Nanobody variants against a thioredoxin 1-like protein

The target is a thioredoxin 1-like protein from jawed vertebrates (Gnathostomata), possibly a single domain of it: MVCLIENEEDFEAKLKQAGGQLVVLDFFAEWCGPCKTIAPTFEEFAKKYTNVIFYKVDVDAAGEVAEKCNVTSMPTFVFFKNGQQVGIIIGGGQENVTKLEKMIKTLE

The starting binder is a nanobody (VHH): QVQLQESGGGLVQPGGSLRLSCAASGFIFRIGPWSWVRQAPGEGREWVSSINGGGDTTYYADSVKGRFTIARDNVKNTLYLLMDSLKSDDTAVYYCARGGETDDFSYFGYWGQGTQVTVSS

Predicted structure:
């Protein structure tokens, strides 16, 4: 459902393709427990907010993207609009799930 | 290609000190967490210490708190475990691993081959 960003070139291309739509990136690792816990909710948001573009970034496979976005812990959600970062949520947990949905609604 | 390689183990007397190193190649090392885990002969794995990738927040098992220090060098992409006041029950193979802050080892993505620490009088 939610597509991976594979590398830095793919990241740049996908941001450009989004135009003016909000893009939300889920920075994760396969071994990250809190990432696994929040992943189903991120997929639900992708189905619910059809005007928002959702991607995920594996920090161990595409670490250069995480570096470019200054991500140092997981999960981290980074929000882009018009190629510019417009928001960030660091960490998992239910409080941050609530913040994630509020930010999507605010920025979409 | 990602790789974790430990070094610095050896034989030491009780009360002694050792510094373990773990070279982390192929990772963006500042993206954590990173951990030390040990396994004594005939025993299961025991989480020892972790360090957060973004900050210098460190965590320790109660059994090593005050005696061991985890550190990292982001320039050299190297994780360290400084072990002081060593006891015989610290004898184990020490592994560096990607992941942290838990005894649930399914939350660790990559492991080194280990380095032996033996504390013997």
């Amino acid at each position: 459902m939610v597509c991976l960003i594979e590398n830095e070139e793919d990241f740049e291309a996908k941001l450009k393709q989004a135009g003016g739509q909000l893009v939300v990136l889920d920075f994760f690792a396969e071994w990250c427990g809190p990432c696994k816990t929040i992943a189903p909710t991120f997929e639900e948001f992708a189905k619910k907010y059809t005007n928002v573009i959702f991607y995920k970034v594996d920090v161990d496979a595409a670490g250069e993207v995480a570096e470019k976005c200054n991500v140092t812990s997981m999960p981290t959600f980074v929000f882009f609009k018009n190629g510019q970062q417009v928001g960030i949520i660091i960490g998992g947990g239910q409080e941050n799930v609530t913040k994630l949905e509020k930010m999507i609604k605010t920025l979409e | 290609q990602v790789q974790l390689q430990e070094s610095g183990g050896g034989l030491v007397q009780p009360g002694g000190s050792l510094r373990l190193s773990c070279a982390a190649s192929g990772f963006i090392f500042r993206i954590g967490p990173w951990s030390w885990v040990r396994q004594a002969p005939g025993e299961g794995r025991e989480w020892v210490s972790s360090i957060n990738g973004g900050g210098d927040t460190t965590y320790y098992a109660d059994s090593v708190k005050g005696r061991f220090t985890i550190a990292r060098d982001n320039v050299k992409n190297t994780l360290y475990l400084l072990m002081d006041s060593l006891k015989s029950d610290d004898t184990a193979v020490y592994y560096c691993a990607r992941g942290g802050e838990t005894d649930d080892f399914s939350y660790f993505g990559y492991w080194g081959q280990g380095t032996q620490v033996t504390v013997s009088s």

The site spans target loops and neighboring helices. From the binder's CDR1, I28 rests on target G63, R30 forms a salt bridge with target E67, and I31 lies against target V59, T72 and M74. Binder G32 shares a backbone hydrogen bond with target T72, and binder P33 sits on target W31. From CDR3, R98 lies against target W31 and pairs with target D60, while Y107 meets target G33.

Numbering runs sequentially along each chain and follows no antibody scheme. All structures and binding effects here are computed rather than measured, and may be mistaken.

The first design replaces G with L at position 109 in CDR3, where the glycine only grazes target W31. The calculation disfavors it. The leucine variant has no reliably modelled pose, so its contacts are unknown, but a bulky side chain may not fit this close to the tryptophan.

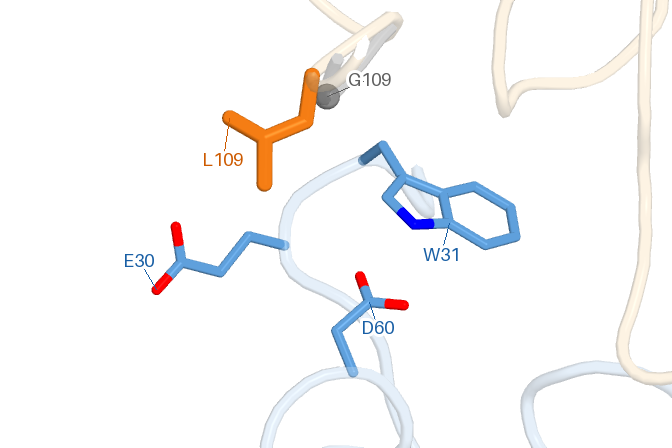
G to L at binder position 109, with the old residue in gray, the new side chain in orange and target E30, W31 and D60 in blue. The close-ups each come from a single predicted structure, whose polar contacts are dashed; the discussion ignores those that don't recur across predictions.

Again from the starting sequence, Y becomes N at position 110, a CDR3 residue in slight contact with target W31 and D60. The predicted effect is negative, and the binder's placement becomes uncertain. The ring may support the loop or the interface edge in a way that a small amide cannot.

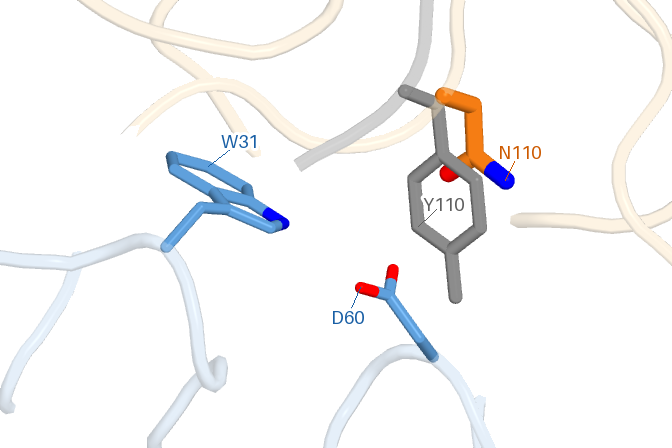
Y to N at binder position 110, with target W31 and D60.

In CDR1, R to N at position 30 replaces the arginine that lies against target E67 and pairs with its charge. This design is a poorer predicted binder than the start. No dependable pose emerges, though asparagine, being short and neutral, could not preserve the salt bridge, which may explain the loss.

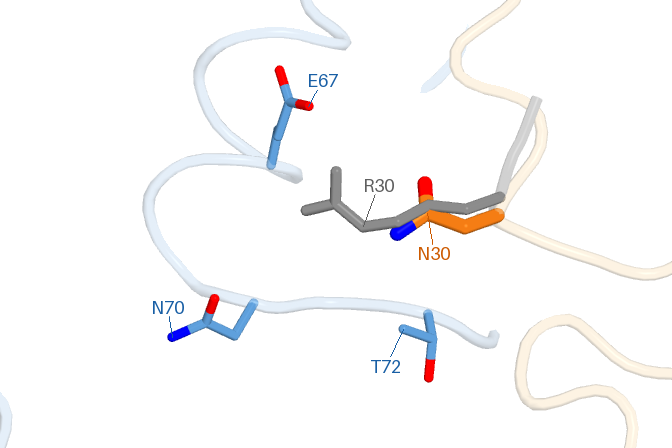
R to N at binder position 30, with target E67, N70 and T72.

G to V at position 109 returns to the glycine that skims target W31. The modelled interaction gets weaker, and the complex is poorly defined. Since valine and leucine fare alike, the position probably needs either glycine's small size or its backbone freedom.

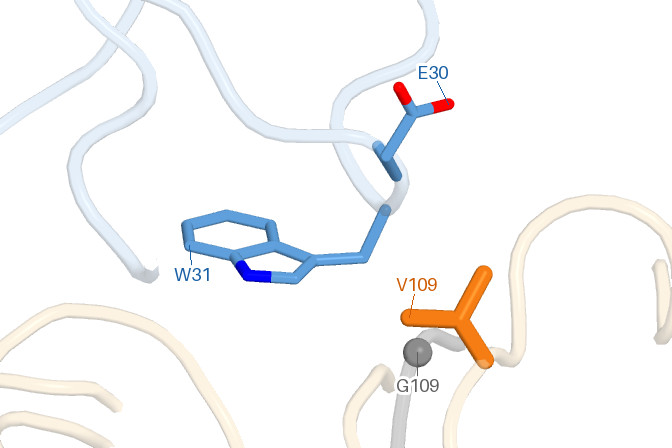
G to V at binder position 109, with target E30 and W31.

In CDR2, G to Y at position 54 puts a ring where the glycine hardly reaches target T72. Predicted binding is essentially unchanged, and the start remains the best design so far. The tyrosine settles against T72, and binder I28 gains contact with target E67. Added contact evidently need not bring a predicted benefit.

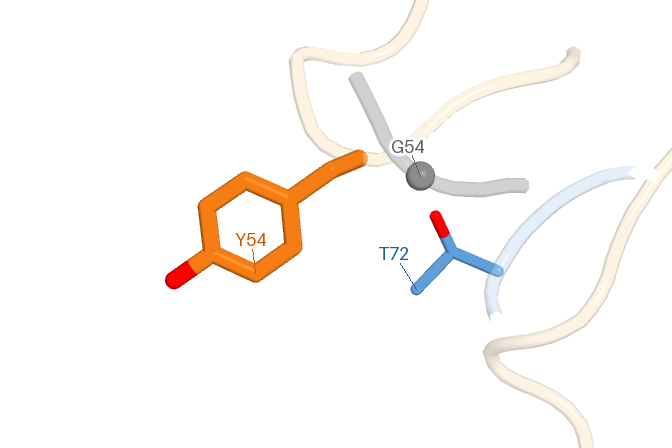
G to Y at binder position 54, with target T72.

R to V at position 98 alters the CDR3 arginine that lies against target W31 and D60 and forms a salt bridge with the latter. The replacement is predicted to diminish binding. The variant cannot be placed reliably; valine is hydrophobic, but presumably lacks the reach and charge to serve both target residues.

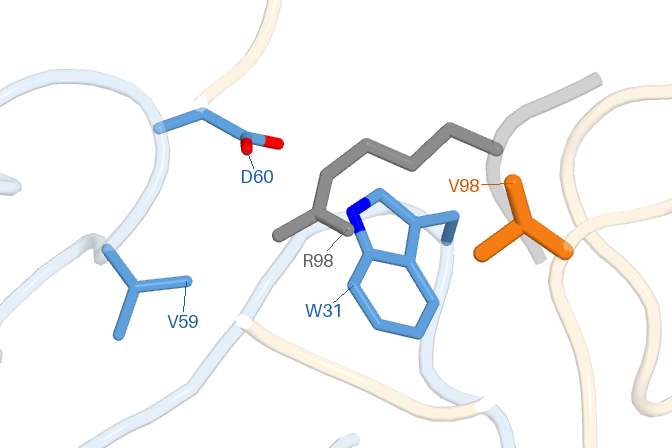
R to V at binder position 98, with target W31, V59 and D60.

Another design takes R to G at position 98, removing the side chain that meets target W31 and D60. It is disfavored relative to the start and yields no trustworthy pose. Glycine can neither cover the tryptophan nor pair with the aspartate, and it may also loosen the base of CDR3.

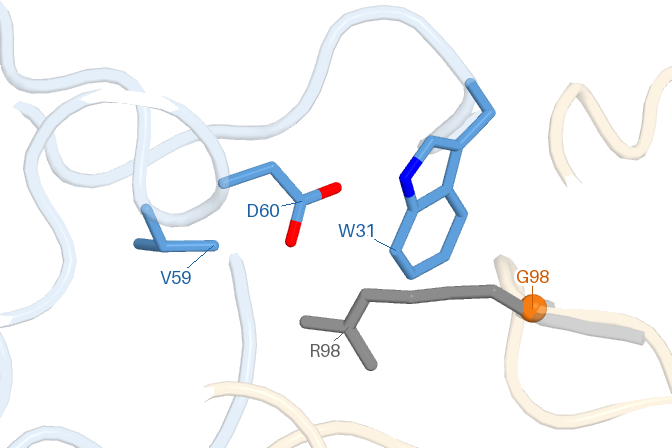
R to G at binder position 98, laid onto the earlier design's pose, with target W31, V59 and D60.

R to S at position 98 offers a small polar group in place of the same arginine on target W31 and D60. The predicted effect is negative, with the binding geometry unresolved. Hydrophobic, minimal and polar replacements all fall short, which suggests that arginine's combination of length and positive charge matters here.

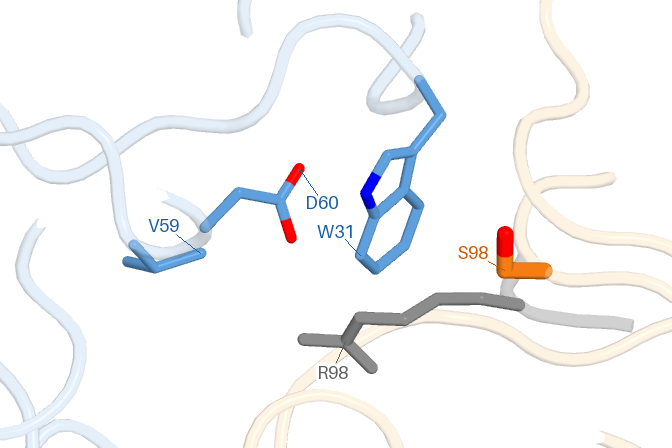
R to S at binder position 98, with target W31, V59 and D60.

Y to V at position 110 exchanges the ring that brushes target W31 and D60 for a branched aliphatic group. The result is a poorer predicted binder without a well-defined pose. Neither asparagine nor valine stands in for tyrosine, so its size or aromatic shape is likely what counts.

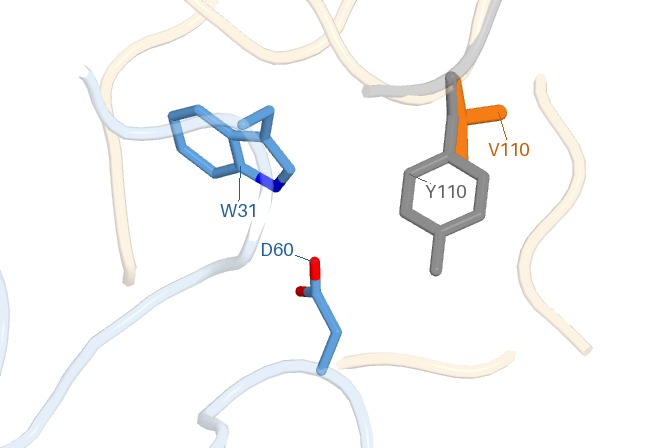
Y to V at binder position 110, with target W31 and D60.

D to P at position 103 changes a CDR3 residue that has no consistent contact with the target. The calculation favors this design, and it becomes the best design so far. The proline makes no steady contact either, but the binder shifts. Binder Y107 now also lies against target W31, C32 and K36. Meanwhile CDR1 loses the salt bridge from R30 to target E67, the contact of I31 with target V59, and the backbone hydrogen bond from G32 to target T72. Proline restricts the backbone and may hold CDR3 in a shape that presents Y107 better, although removing the negative charge could also contribute.

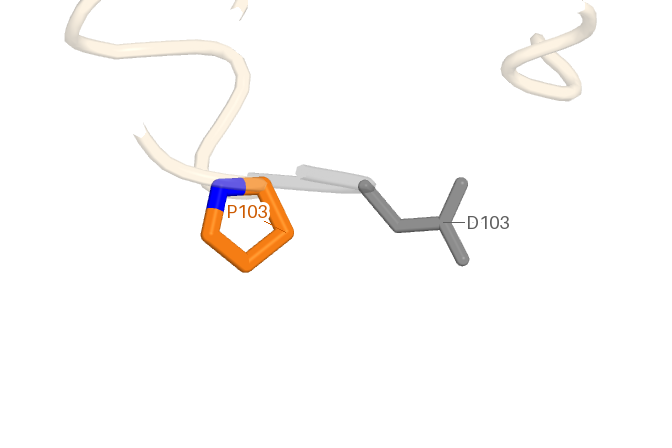
D to P at binder position 103, with the old binder laid onto the new pose and no target residue near enough to draw.

With P103 carried forward, F to S at position 27 replaces a CDR1 ring that rests on target D60. The modelled interaction gets much weaker than in the best design so far, and no reliable pose remains. A small polar serine probably leaves a gap where hydrophobic bulk supports the loop against the target.

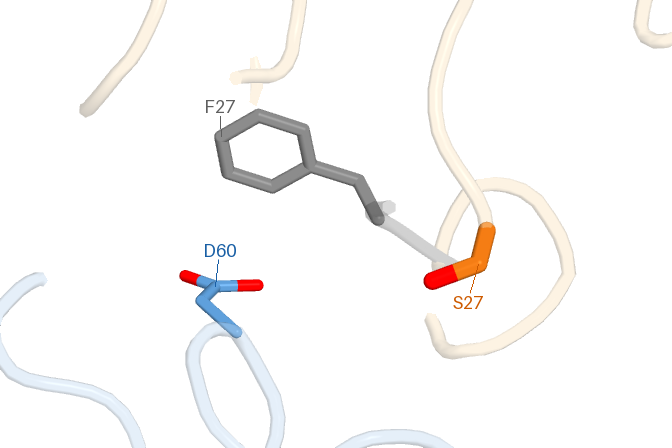
F to S at binder position 27, with target D60.

Also on the P103 design, G to M at position 32 adds a side chain to a CDR1 residue that lightly touches target W31. The calculation strongly disfavors it. The variant's contacts cannot be assigned, but methionine may crowd the interface or disturb a turn that depends on glycine.

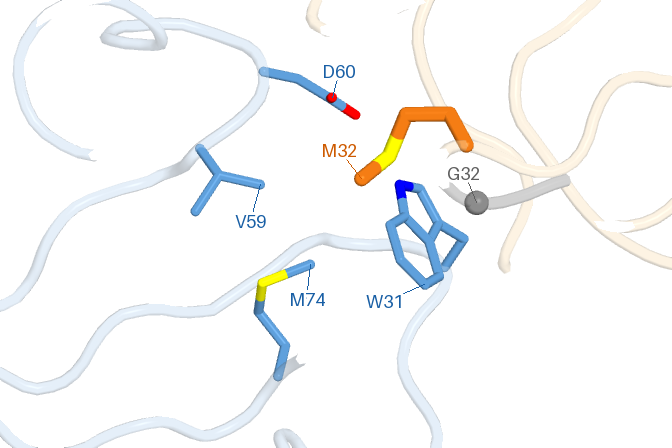
G to M at binder position 32, laid onto the earlier design's pose, with target W31, V59, D60 and M74.

I to L at position 31 moves the branch point of a CDR1 side chain that, in the shifted pose, rests only on target T72. This is predicted to boost binding, and L31 joins P103 in the best design so far. The leucine reaches target W31, V59, T72 and M74. Elsewhere, binder Y110 gains a hydrogen bond to target D58, and binder Y107 loses contact with target C32. The two isomers are similarly hydrophobic, so the gain likely comes from a better fit to this largely nonpolar patch.

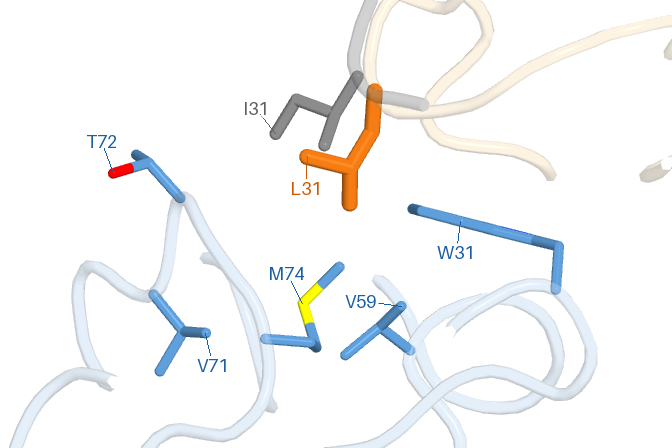
I to L at binder position 31, with target W31, V59, V71, T72 and M74.

On that background, G to A at position 99 adds a methyl group to a CDR3 residue in marginal contact with target W31. The predicted effect is strongly negative, and the binder has no settled placement. Such a large response to one methyl suggests very tight space or a backbone conformation that suits glycine alone.

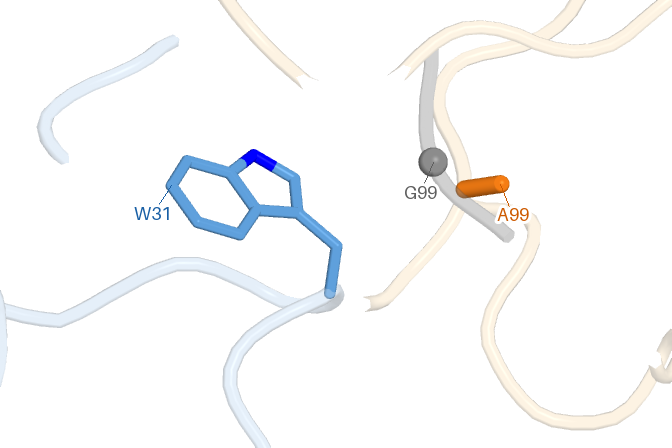
G to A at binder position 99, laid onto the earlier design's pose, with target W31.

Y to D at position 107 replaces the CDR3 ring lying across target W31, G33 and K36. This is a poorer predicted binder than the best design so far. The aspartate touches target E30 and W31 and forms a salt bridge with target K36, while the hydrogen bond from binder Y110 to target D58 disappears. The charge pair apparently does not repay the loss of the ring's broad surface, and the nearby acidic E30 may add repulsion.

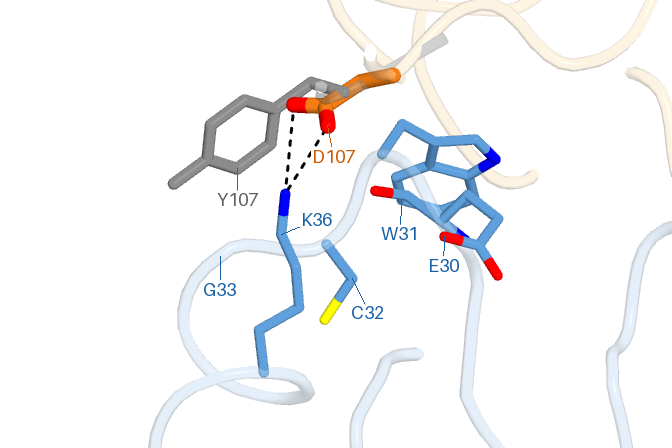
Y to D at binder position 107, with target E30, W31, C32, G33 and K36.

F to R at position 27 puts a positive charge where the phenylalanine meets target D60. The replacement is predicted to diminish binding sharply. No credible pose is found, so there is no evidence of a new salt bridge. As with serine, the cost may lie in putting a polar group in a hydrophobic place, and target D60 already has a charged partner in binder R98.

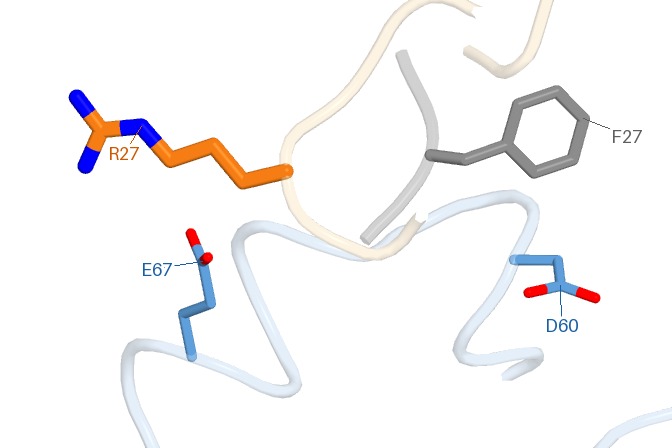
F to R at binder position 27, laid onto the earlier design's pose, with target D60 and E67.

F to L at position 27 puts an aliphatic side chain in place of the same ring on target D60. The modelled interaction gets stronger, and the replacement is kept. Leucine retains the contact with D60, while binder Y110 loses its hydrogen bond to target D58, so the contacts do not explain the gain. Taken with serine and arginine, the result suggests a hydrophobic position that accommodates leucine more easily than a rigid ring.

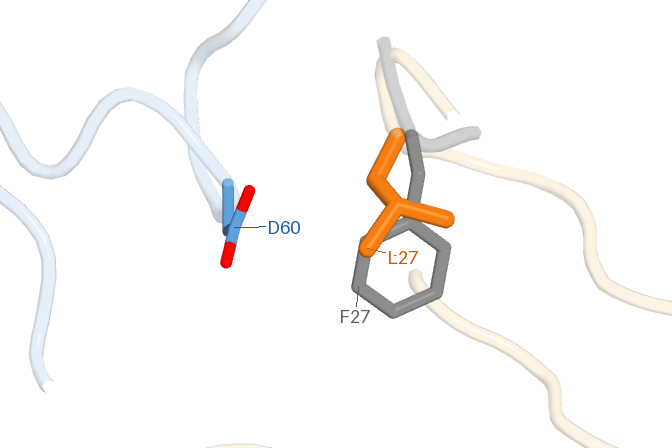
F to L at binder position 27, with target D60.

The best design overall combines F to L at position 27, I to L at position 31 and D to P at position 103. It is a far better predicted binder than the start, and its interface is modelled with confidence.

Its sequence is: QVQLQESGGGLVQPGGSLRLSCAASGLIFRLGPWSWVRQAPGEGREWVSSINGGGDTTYYADSVKGRFTIARDNVKNTLYLLMDSLKSDDTAVYYCARGGETPDFSYFGYWGQGTQVTVSS

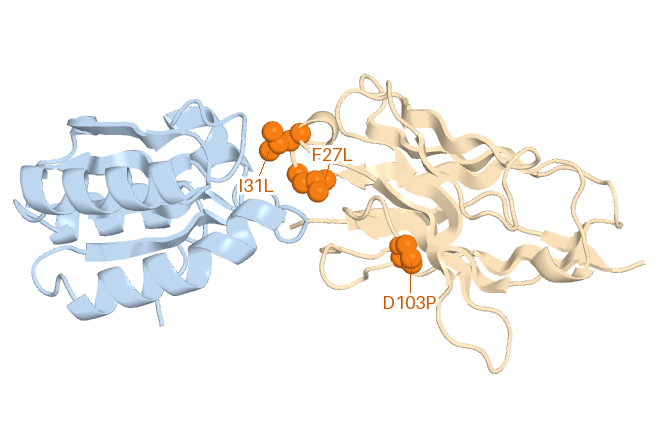
The whole final complex, with the target in pale blue, the binder in pale orange and the side chains that differ from the start as orange spheres.

The predictions favor a binder that surrounds target W31 and engages target D60. Binder P33, R98 and Y107 all lie against the tryptophan. Position 98 does best with a long, positive arginine that also pairs with D60. Position 107 does better with tyrosine than with aspartate, and in the final complex its ring extends over target C32, G33 and K36, beside a backbone hydrogen bond between binder S106 and target K36. Tyrosine is also preferred at position 110, against target D60. Proline is favored at position 103, probably for its effect on loop shape.

In CDR1, the predictions favor aliphatic side chains: L27 on target D60, and L31 on target V59, T72 and M74, with the unchanged I28 resting on target G63 and E67. Arginine is preferred to asparagine at position 30 in the starting pose, although its salt bridge is absent from the final complex.

The calculations argue against adding side chains to binder glycines 32, 99 and 109 near target W31, shortening R98, removing the rings at positions 107 and 110, or making position 27 polar or charged. An opposite charge nearby on the target is not, in these predictions, enough reason to give up a well-fitted hydrophobic or aromatic side chain.